A helical minibinder against the UPF0102 protein GX466_01420

The surface this binder covers on the Cloacimonadota UPF0102 protein GX466_01420 takes in one face of a helix, the loop and strand that follow it, and the C-terminal tail. Nonpolar side chains lie there among polar and charged ones. The structures and binding effects described here are all computed, and none of these binders has been made or assayed.

Target sequence: MQQQKAKEIFHVGEDLAAKFLANKGYAIVARNFRASTGEIDIIATRDDLLVFVEVKTRSKHSIKQALMNVSFTKRKRITLTAQRYTIQHPECVKSRIRFDLIVVLYFCHTDSYQIEHLEDAFLPEL

Starting binder sequence: MSKKEKKKLKQKILLILWIALIFFRHKYSYLKENKPNNPIAQIIMEIIEKIMLKVLKEMIKVHNQ

Predicted structure:
């Protein structure tokens, strides 16, 4: 039961992040994009931006500062996977590339969510 | 070097170039925001975009080998 609730919160968090981006004027062009190098949760566009978004869904607001970082290993995997996306989608060649983090905080006592969007959260990593 | 080893080296070089161009484009986008009608910044951004196009085309070519 607790494991099933955690899976539901994770999926809701990604859906909420996508809706949040859409309300900010982004077009969602892919979700859960997978390559041999890894996975990217959301890929979105707005104007000349192509944004690769990592979504973190958590219920402990006391570790919020630590959650706003993307690990070196994760940044490396996202970078390689973003490159695979650009190879597969050459129409995005003129786009400015940005890597974002969205943190979705779930508050179980009120059954509510808060969203923080960190634009340009990290640079590409080797 | 074998053909397979040459392909992997070329892919690595192209990845490094791609990352460097993202970094420079990010840096010059910041300058453009502060001075949107700066003709030097516009020329630099156009050059970066042309080089990025060449790198992407080469990445596609090598990937399909």
């Amino acid at each position: 039961m607790q494991q099933q609730k955690a899976k539901e919160i994770f999926h809701v968090g990604e859906d909420l992040a996508a809706k949040f981006l859409a309300n900010k004027g982004y077009a969602i062009v892919a979700r859960n994009f997978r390559a041999s190098t890894g996975e990217i949760d959301i890929i979105a566009t707005r104007d000349d931006l192509l944004v690769f978004v990592e979504v973190k869904t958590r219920s402990k607001h006391s570790i919020k500062q630590a959650l706003m970082n993307v690990s070196f290993t994760k940044r490396k995997r996202i970078t390689l996977t973003a490159q695979r996306y650009t190879i597969q989608h050459p129409e995005c060649v003129k786009s400015r590339i940005r890597f974002d983090l969205i943190v979705v905080l779930y508050f179980c006592h009120t059954d509510s969510y808060q969203i923080e969007h960190l634009e340009d959260a990290f640079l590409p990593e080797l | 070097m074998s053909k397979k080893e040459k392909k992997k080296l070329k892919q690595k070089i192209l990845l490094i170039l791609w990352i460097a161009l993202i970094f420079f484009r990010h840096k010059y986008s910041y300058l453009k925001e502060n001075k949107p009608n700066n003709p030097i910044a516009q020329i630099i951004m156009e050059i970066i975009e042309k080089i990025m196009l060449k790198v992407l085309k080469e990445m596609i070519k090598v990937h399909n080998q």

The binder's first helix sets Leu15, Trp18, Ile19 and Ile22 against the target's helix, strand and tail, while Arg25 and His26 add hydrogen bonds. Its second helix follows the target from Gln83 to Val93. Every swap is made in the binder, and each variant is built on and compared with the current lead, initially the starting design.

Swapping leucine 56 to asparagine gives a variant that ranks better. Leucine rests against the target's Thr86 and Val93. Asparagine gives up Thr86, stays against Val93 and adds a hydrogen bond to its backbone, which probably explains the gain. This variant becomes the current lead.

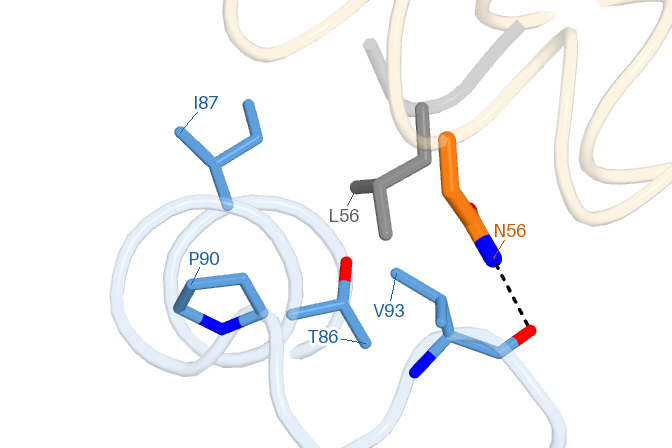
Leucine 56 to asparagine, with the old side chain gray, the new one orange and the target's Thr86, Ile87, Pro90 and Val93 blue. These views use one predicted model apiece and draw its polar contacts as dashes; a bond that most other predictions lack is treated as absent in the text.

With tryptophan 18 to methionine and phenylalanine 23 to tyrosine, the variant ranks far worse. No reliable binding arrangement emerges, so only the old contacts can be read: Trp18 spans the target's Ala82, Gln83 and Ile97, and Phe23 meets Leu123. Either swap could be responsible.

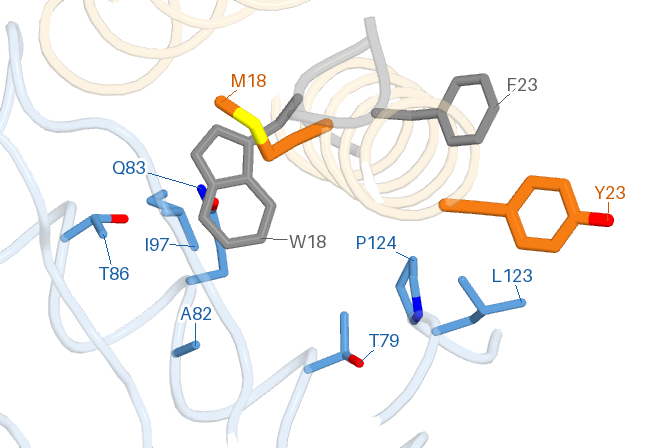
Tryptophan 18 to methionine and phenylalanine 23 to tyrosine, with target residues including Ala82, Gln83, Ile97 and Leu123.

Tryptophan 18 to glutamine, paired with isoleucine 22 to methionine, also ranks far worse, leaving the binder's placement uncertain. Both original residues touch the target's Ile97, so the pair may disturb a shared nonpolar patch.

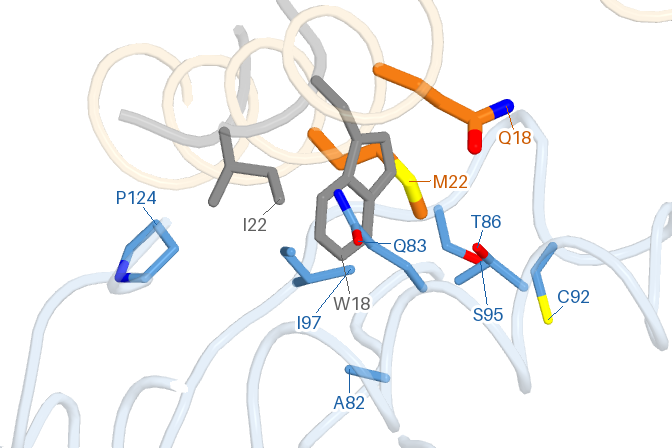
Tryptophan 18 to glutamine and isoleucine 22 to methionine, near the target's Ala82, Gln83, Ile97 and Pro124.

A variant combining isoleucine 19 to arginine and asparagine 56 to tryptophan ranks far worse and has no dependable modelled complex. Arginine brings charge to a position nestled among the target's Thr79, Pro124 and Leu126, and tryptophan replaces the small amide bonded to Val93. Both are plausible costs.

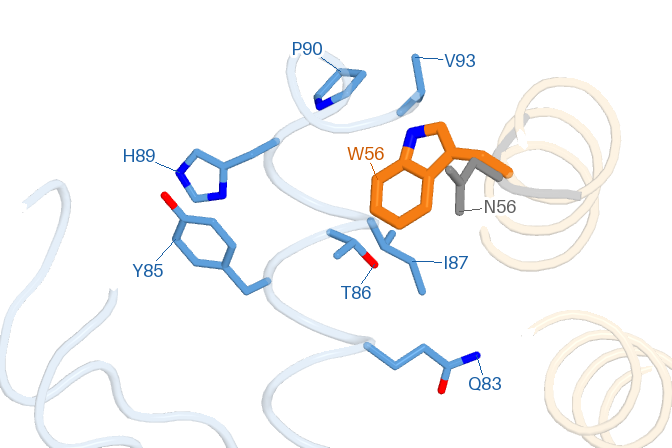
Asparagine 56 to tryptophan, overlaid on the earlier design's pose beside the target's Thr86, Ile87, Pro90 and Val93.

Isoleucine 22 to lysine with tyrosine 30 to tryptophan ranks worse. Lysine keeps the contact with the target's Ile97 and hydrogen-bonds to the backbone of Cys92, Val93 and Ser95, while neither residue at binder position 30 engages the target consistently. Despite some new contacts from the second helix, the binder's Ile19 leaves Thr79 and its His26 loses the bond to Asp120. New hydrogen bonds need not improve a design.

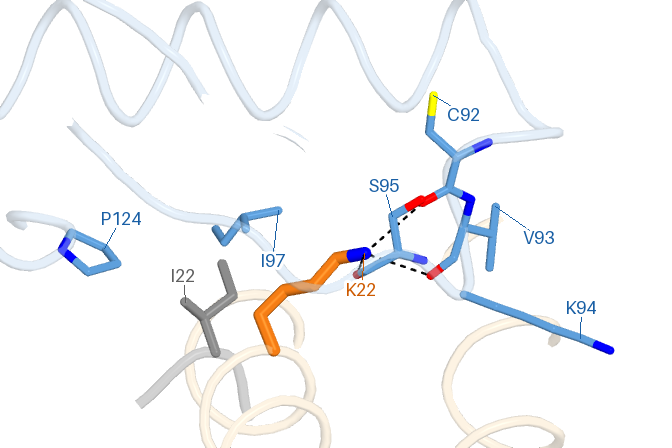
Isoleucine 22 to lysine, with the target's Cys92, Val93, Ser95 and Ile97.

Together, tryptophan 18 to methionine, isoleucine 19 to methionine and arginine 25 to lysine rank far worse. The swaps preserve nonpolar character or charge, yet the binder cannot be placed with confidence. Shape may matter at positions 18 and 19, and lysine may not reproduce arginine's bond to the target's Lys94 backbone.

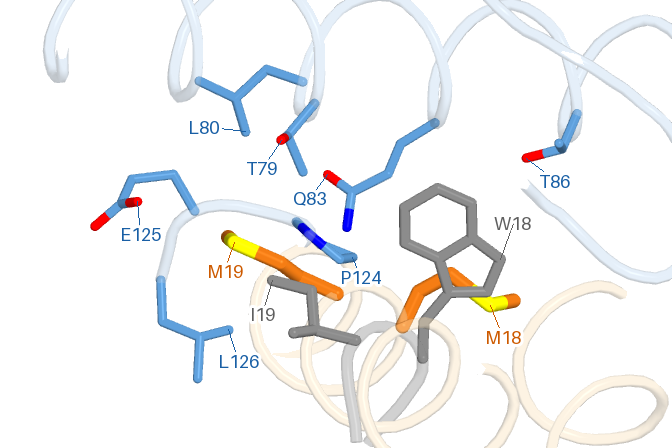
Tryptophan 18 and isoleucine 19 each to methionine, near the target's Thr79, Gln83, Pro124 and Leu126.

On its own, tryptophan 18 to aspartate ranks far worse, again without a trustworthy pose. A short, charged side chain is unlikely to cover the target's Ala82, Gln83 and Ile97 as the broad indole ring does. This isolates position 18, and suggests that losing the ring also hurts the methionine and glutamine variants.

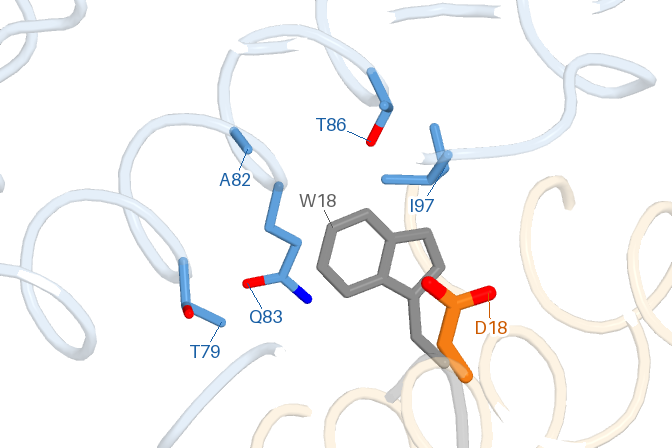
Tryptophan 18 to aspartate, overlaid on the earlier design's pose by the target's Ala82, Gln83 and Ile97.

Changing leucine 15 to glutamate makes the design rank worse. Glutamate still meets the target's Leu80 and Gln83 but loses Leu126, and its charge probably sits poorly in a site flanked by leucines.

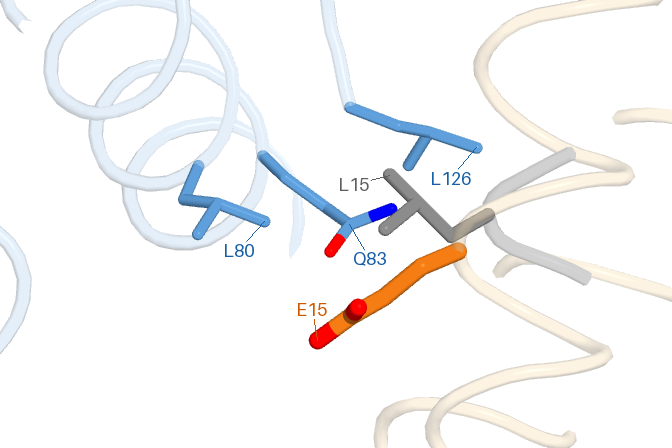
Leucine 15 to glutamate, with the target's Leu80, Gln83 and Leu126.

The variant carrying leucine 15 to arginine, tyrosine 30 to phenylalanine and methionine 52 to leucine ranks worse. Like glutamate, arginine misses the target's Leu126. Binder position 30 stays largely clear of the target and position 52 only grazes Val93, while the binder's Arg25 and Asn56 lose packing against Arg96 and Val93, respectively. Position 15 is a likely, though unproven, contributor.

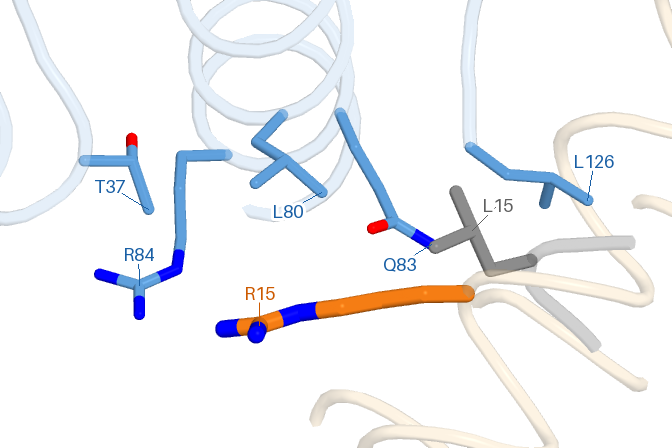
Leucine 15 to arginine, near the target's Leu80, Gln83, Arg84 and Leu126.

Leucine 15 to valine ranks worse too. Valine touches the same target residues as leucine, Leu80, Gln83 and Leu126, so the contacts alone do not explain the drop. The shorter side chain may fill the space less fully.

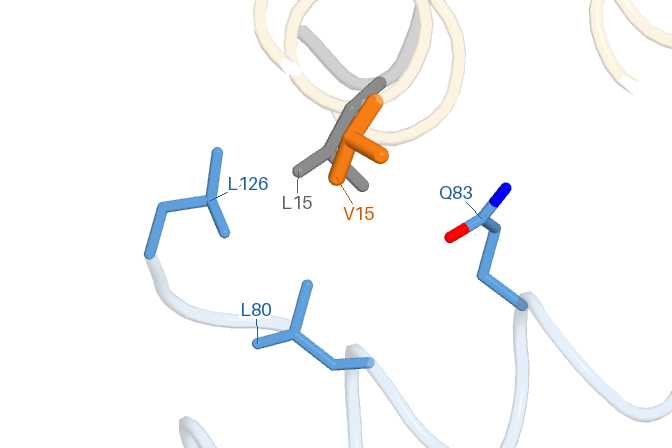
Leucine 15 to valine, with the target's Leu80, Gln83 and Leu126.

Introducing isoleucine 22 to tryptophan, arginine 25 to tyrosine and isoleucine 60 to phenylalanine yields a variant that ranks far worse, with no convincing pose. The new rings could crowd the target's Ile97, Arg96 and the Ile87–Pro90 surface, respectively, but their effects cannot be separated.

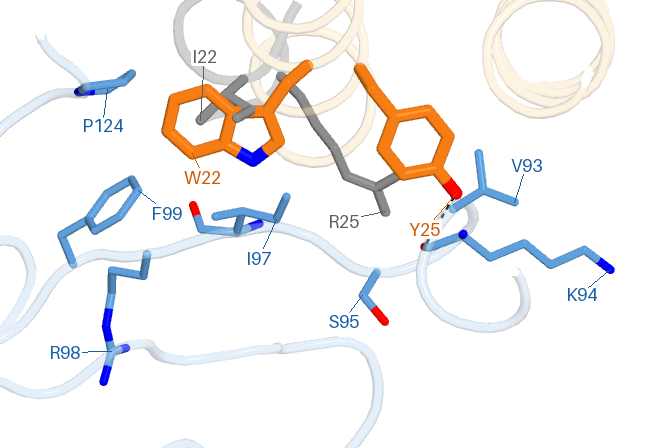
Isoleucine 22 to tryptophan and arginine 25 to tyrosine, near the target's Val93, Lys94, Ile97 and Pro124.

Arginine 25 to tyrosine alongside asparagine 56 to tyrosine likewise ranks far worse, and the binding arrangement is unresolved. The original residues hydrogen-bond to the target's backbone at Lys94 and Val93, and bulky rings may be unable to approach this loop in the same way.

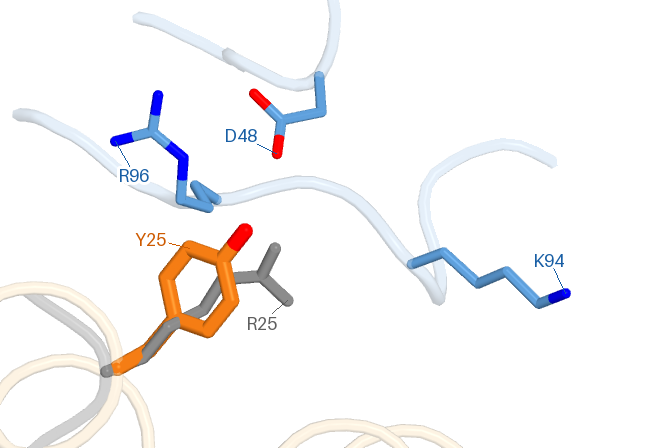
Arginine 25 to tyrosine, overlaid on the earlier design's pose with the target's Asp48, Lys94 and Arg96.

With leucine 15 to proline and arginine 25 to glycine, the design ranks worse. Position 15 trades its packing for a backbone hydrogen bond to the target's Gln83, glycine hardly reaches Arg96, and the binder's Met59 slips off Gln83. Proline and glycine also tend to destabilize helices, which may add to the cost.

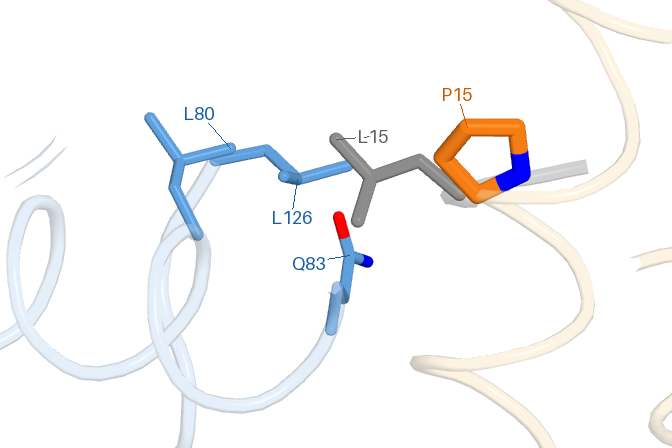
Leucine 15 to proline, with the target's Leu80, Gln83 and Leu126.

Leucine 15 to tyrosine together with histidine 63 to phenylalanine ranks far better. Tyrosine keeps the target's Leu80, Gln83 and Leu126, extends to Lys76 and Thr79, and hydrogen-bonds to the Glu125 backbone. Phenylalanine adds Gln83 and Arg84 to histidine's contact with Ile87. The binder's Ile16 loses Leu126, but broader coverage of the target helix probably outweighs this. Neither swap can be credited alone, and both pass into the current lead.

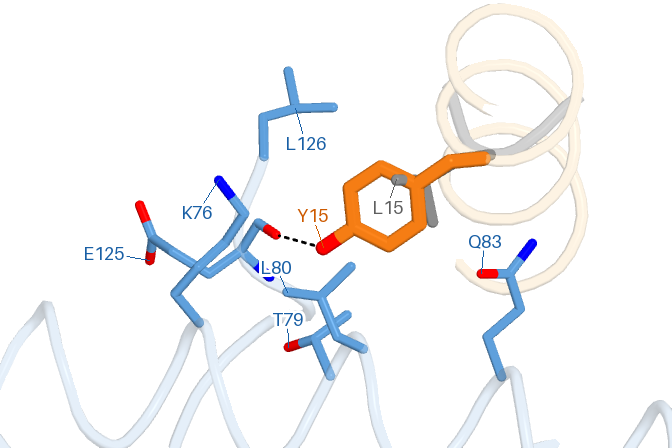
Leucine 15 to tyrosine, among the target's Lys76, Thr79, Leu80, Gln83, Glu125 and Leu126.

The pair histidine 26 to serine and asparagine 56 to serine ranks far worse. In the current lead, His26 bonds to the target's Asp120 and leans on Arg98, while Asn56 lies against Val93. The serines seem too short, merely brushing Asp120, Leu123 and Val93. The binder's Tyr15 also loses Lys76 and Glu125, suggesting a wider shift.

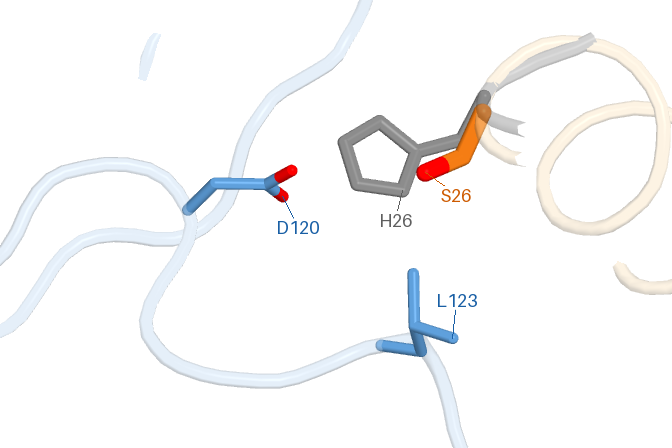
Histidine 26 to serine, with the old binder overlaid on the new pose by the target's Asp120 and Leu123.

Phenylalanine 63 to glutamate ranks worse. Glutamate forms a salt bridge with the target's Arg84 but gives up the ring's packing across Gln83, Arg84 and Ile87. Other contacts rearrange, and the binder's His26 loses its bond to Asp120. An ion pair here apparently cannot replace the nonpolar cover.

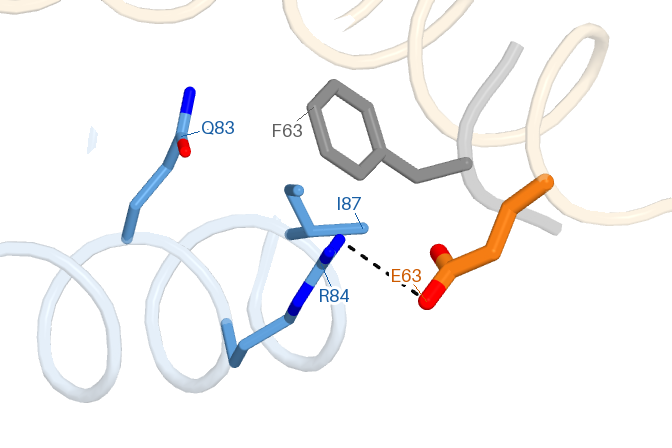
Phenylalanine 63 to glutamate, with the target's Gln83, Arg84 and Ile87.

Combining arginine 25 to aspartate, tyrosine 30 to lysine and methionine 59 to glutamine produces a variant that ranks better. Aspartate surrenders the backbone bonds to the target's Val93 and Lys94, but forms a salt bridge with Arg96, where the binder previously offered a like charge; the binder's Glu33 loses its own bridge to that residue. Glutamine keeps methionine's contacts with the target's Gln83 and Ile87 and adds a hydrogen bond to Gln83, while lysine only skims Asp120. The binder's Tyr15 releases Lys76 and moves its backbone bond from Glu125 to Leu80. The new polar pairings plausibly help, though no swap is isolated, and all three are kept.

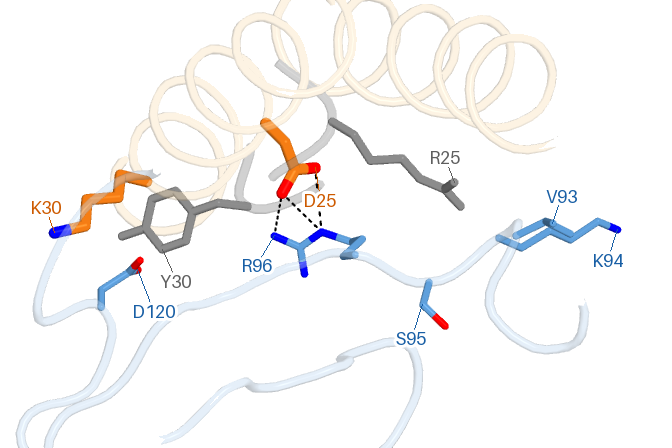
Arginine 25 to aspartate and tyrosine 30 to lysine, near the target's Val93, Lys94, Arg96 and Asp120.

This variant is the best overall, ranking far better than the start with a confidently predicted interface. It carries Tyr15, Asp25, Lys30, Asn56, Gln59 and Phe63.

Final binder sequence: MSKKEKKKLKQKILYILWIALIFFDHKYSKLKENKPNNPIAQIIMEIIEKIMLKVNKEQIKVFNQ

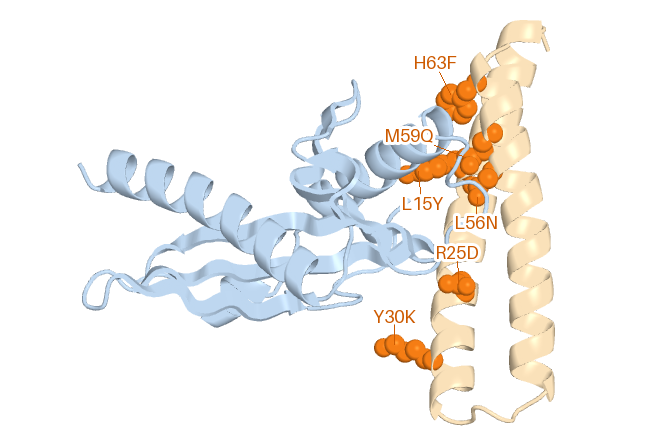
The final complex, with the target pale blue, the binder pale orange and side chains that differ from the start as orange spheres.

For this target, the predictions favor aromatic cover along its helix: binder Trp18 against Ala82 and Gln83, Tyr15 between Leu80 and Leu126, and Phe63 over Arg84 and Ile87. The best design also retains nonpolar Ile19, Ile22, Phe23 and Ile60, though none is varied alone. Polar groups appear to suit positions with a partner in reach: binder Asn56 with the target's Val93 backbone and, less certainly, Asp25 with Arg96, His26 with Asp120 and Gln59 with Gln83. The predictions argue against replacing Trp18, shrinking or charging position 15, and trading Phe63 for a salt bridge. Combined swaps also suggest avoiding bulky rings at binder positions 25 and 56, and very short side chains at 26 and 56.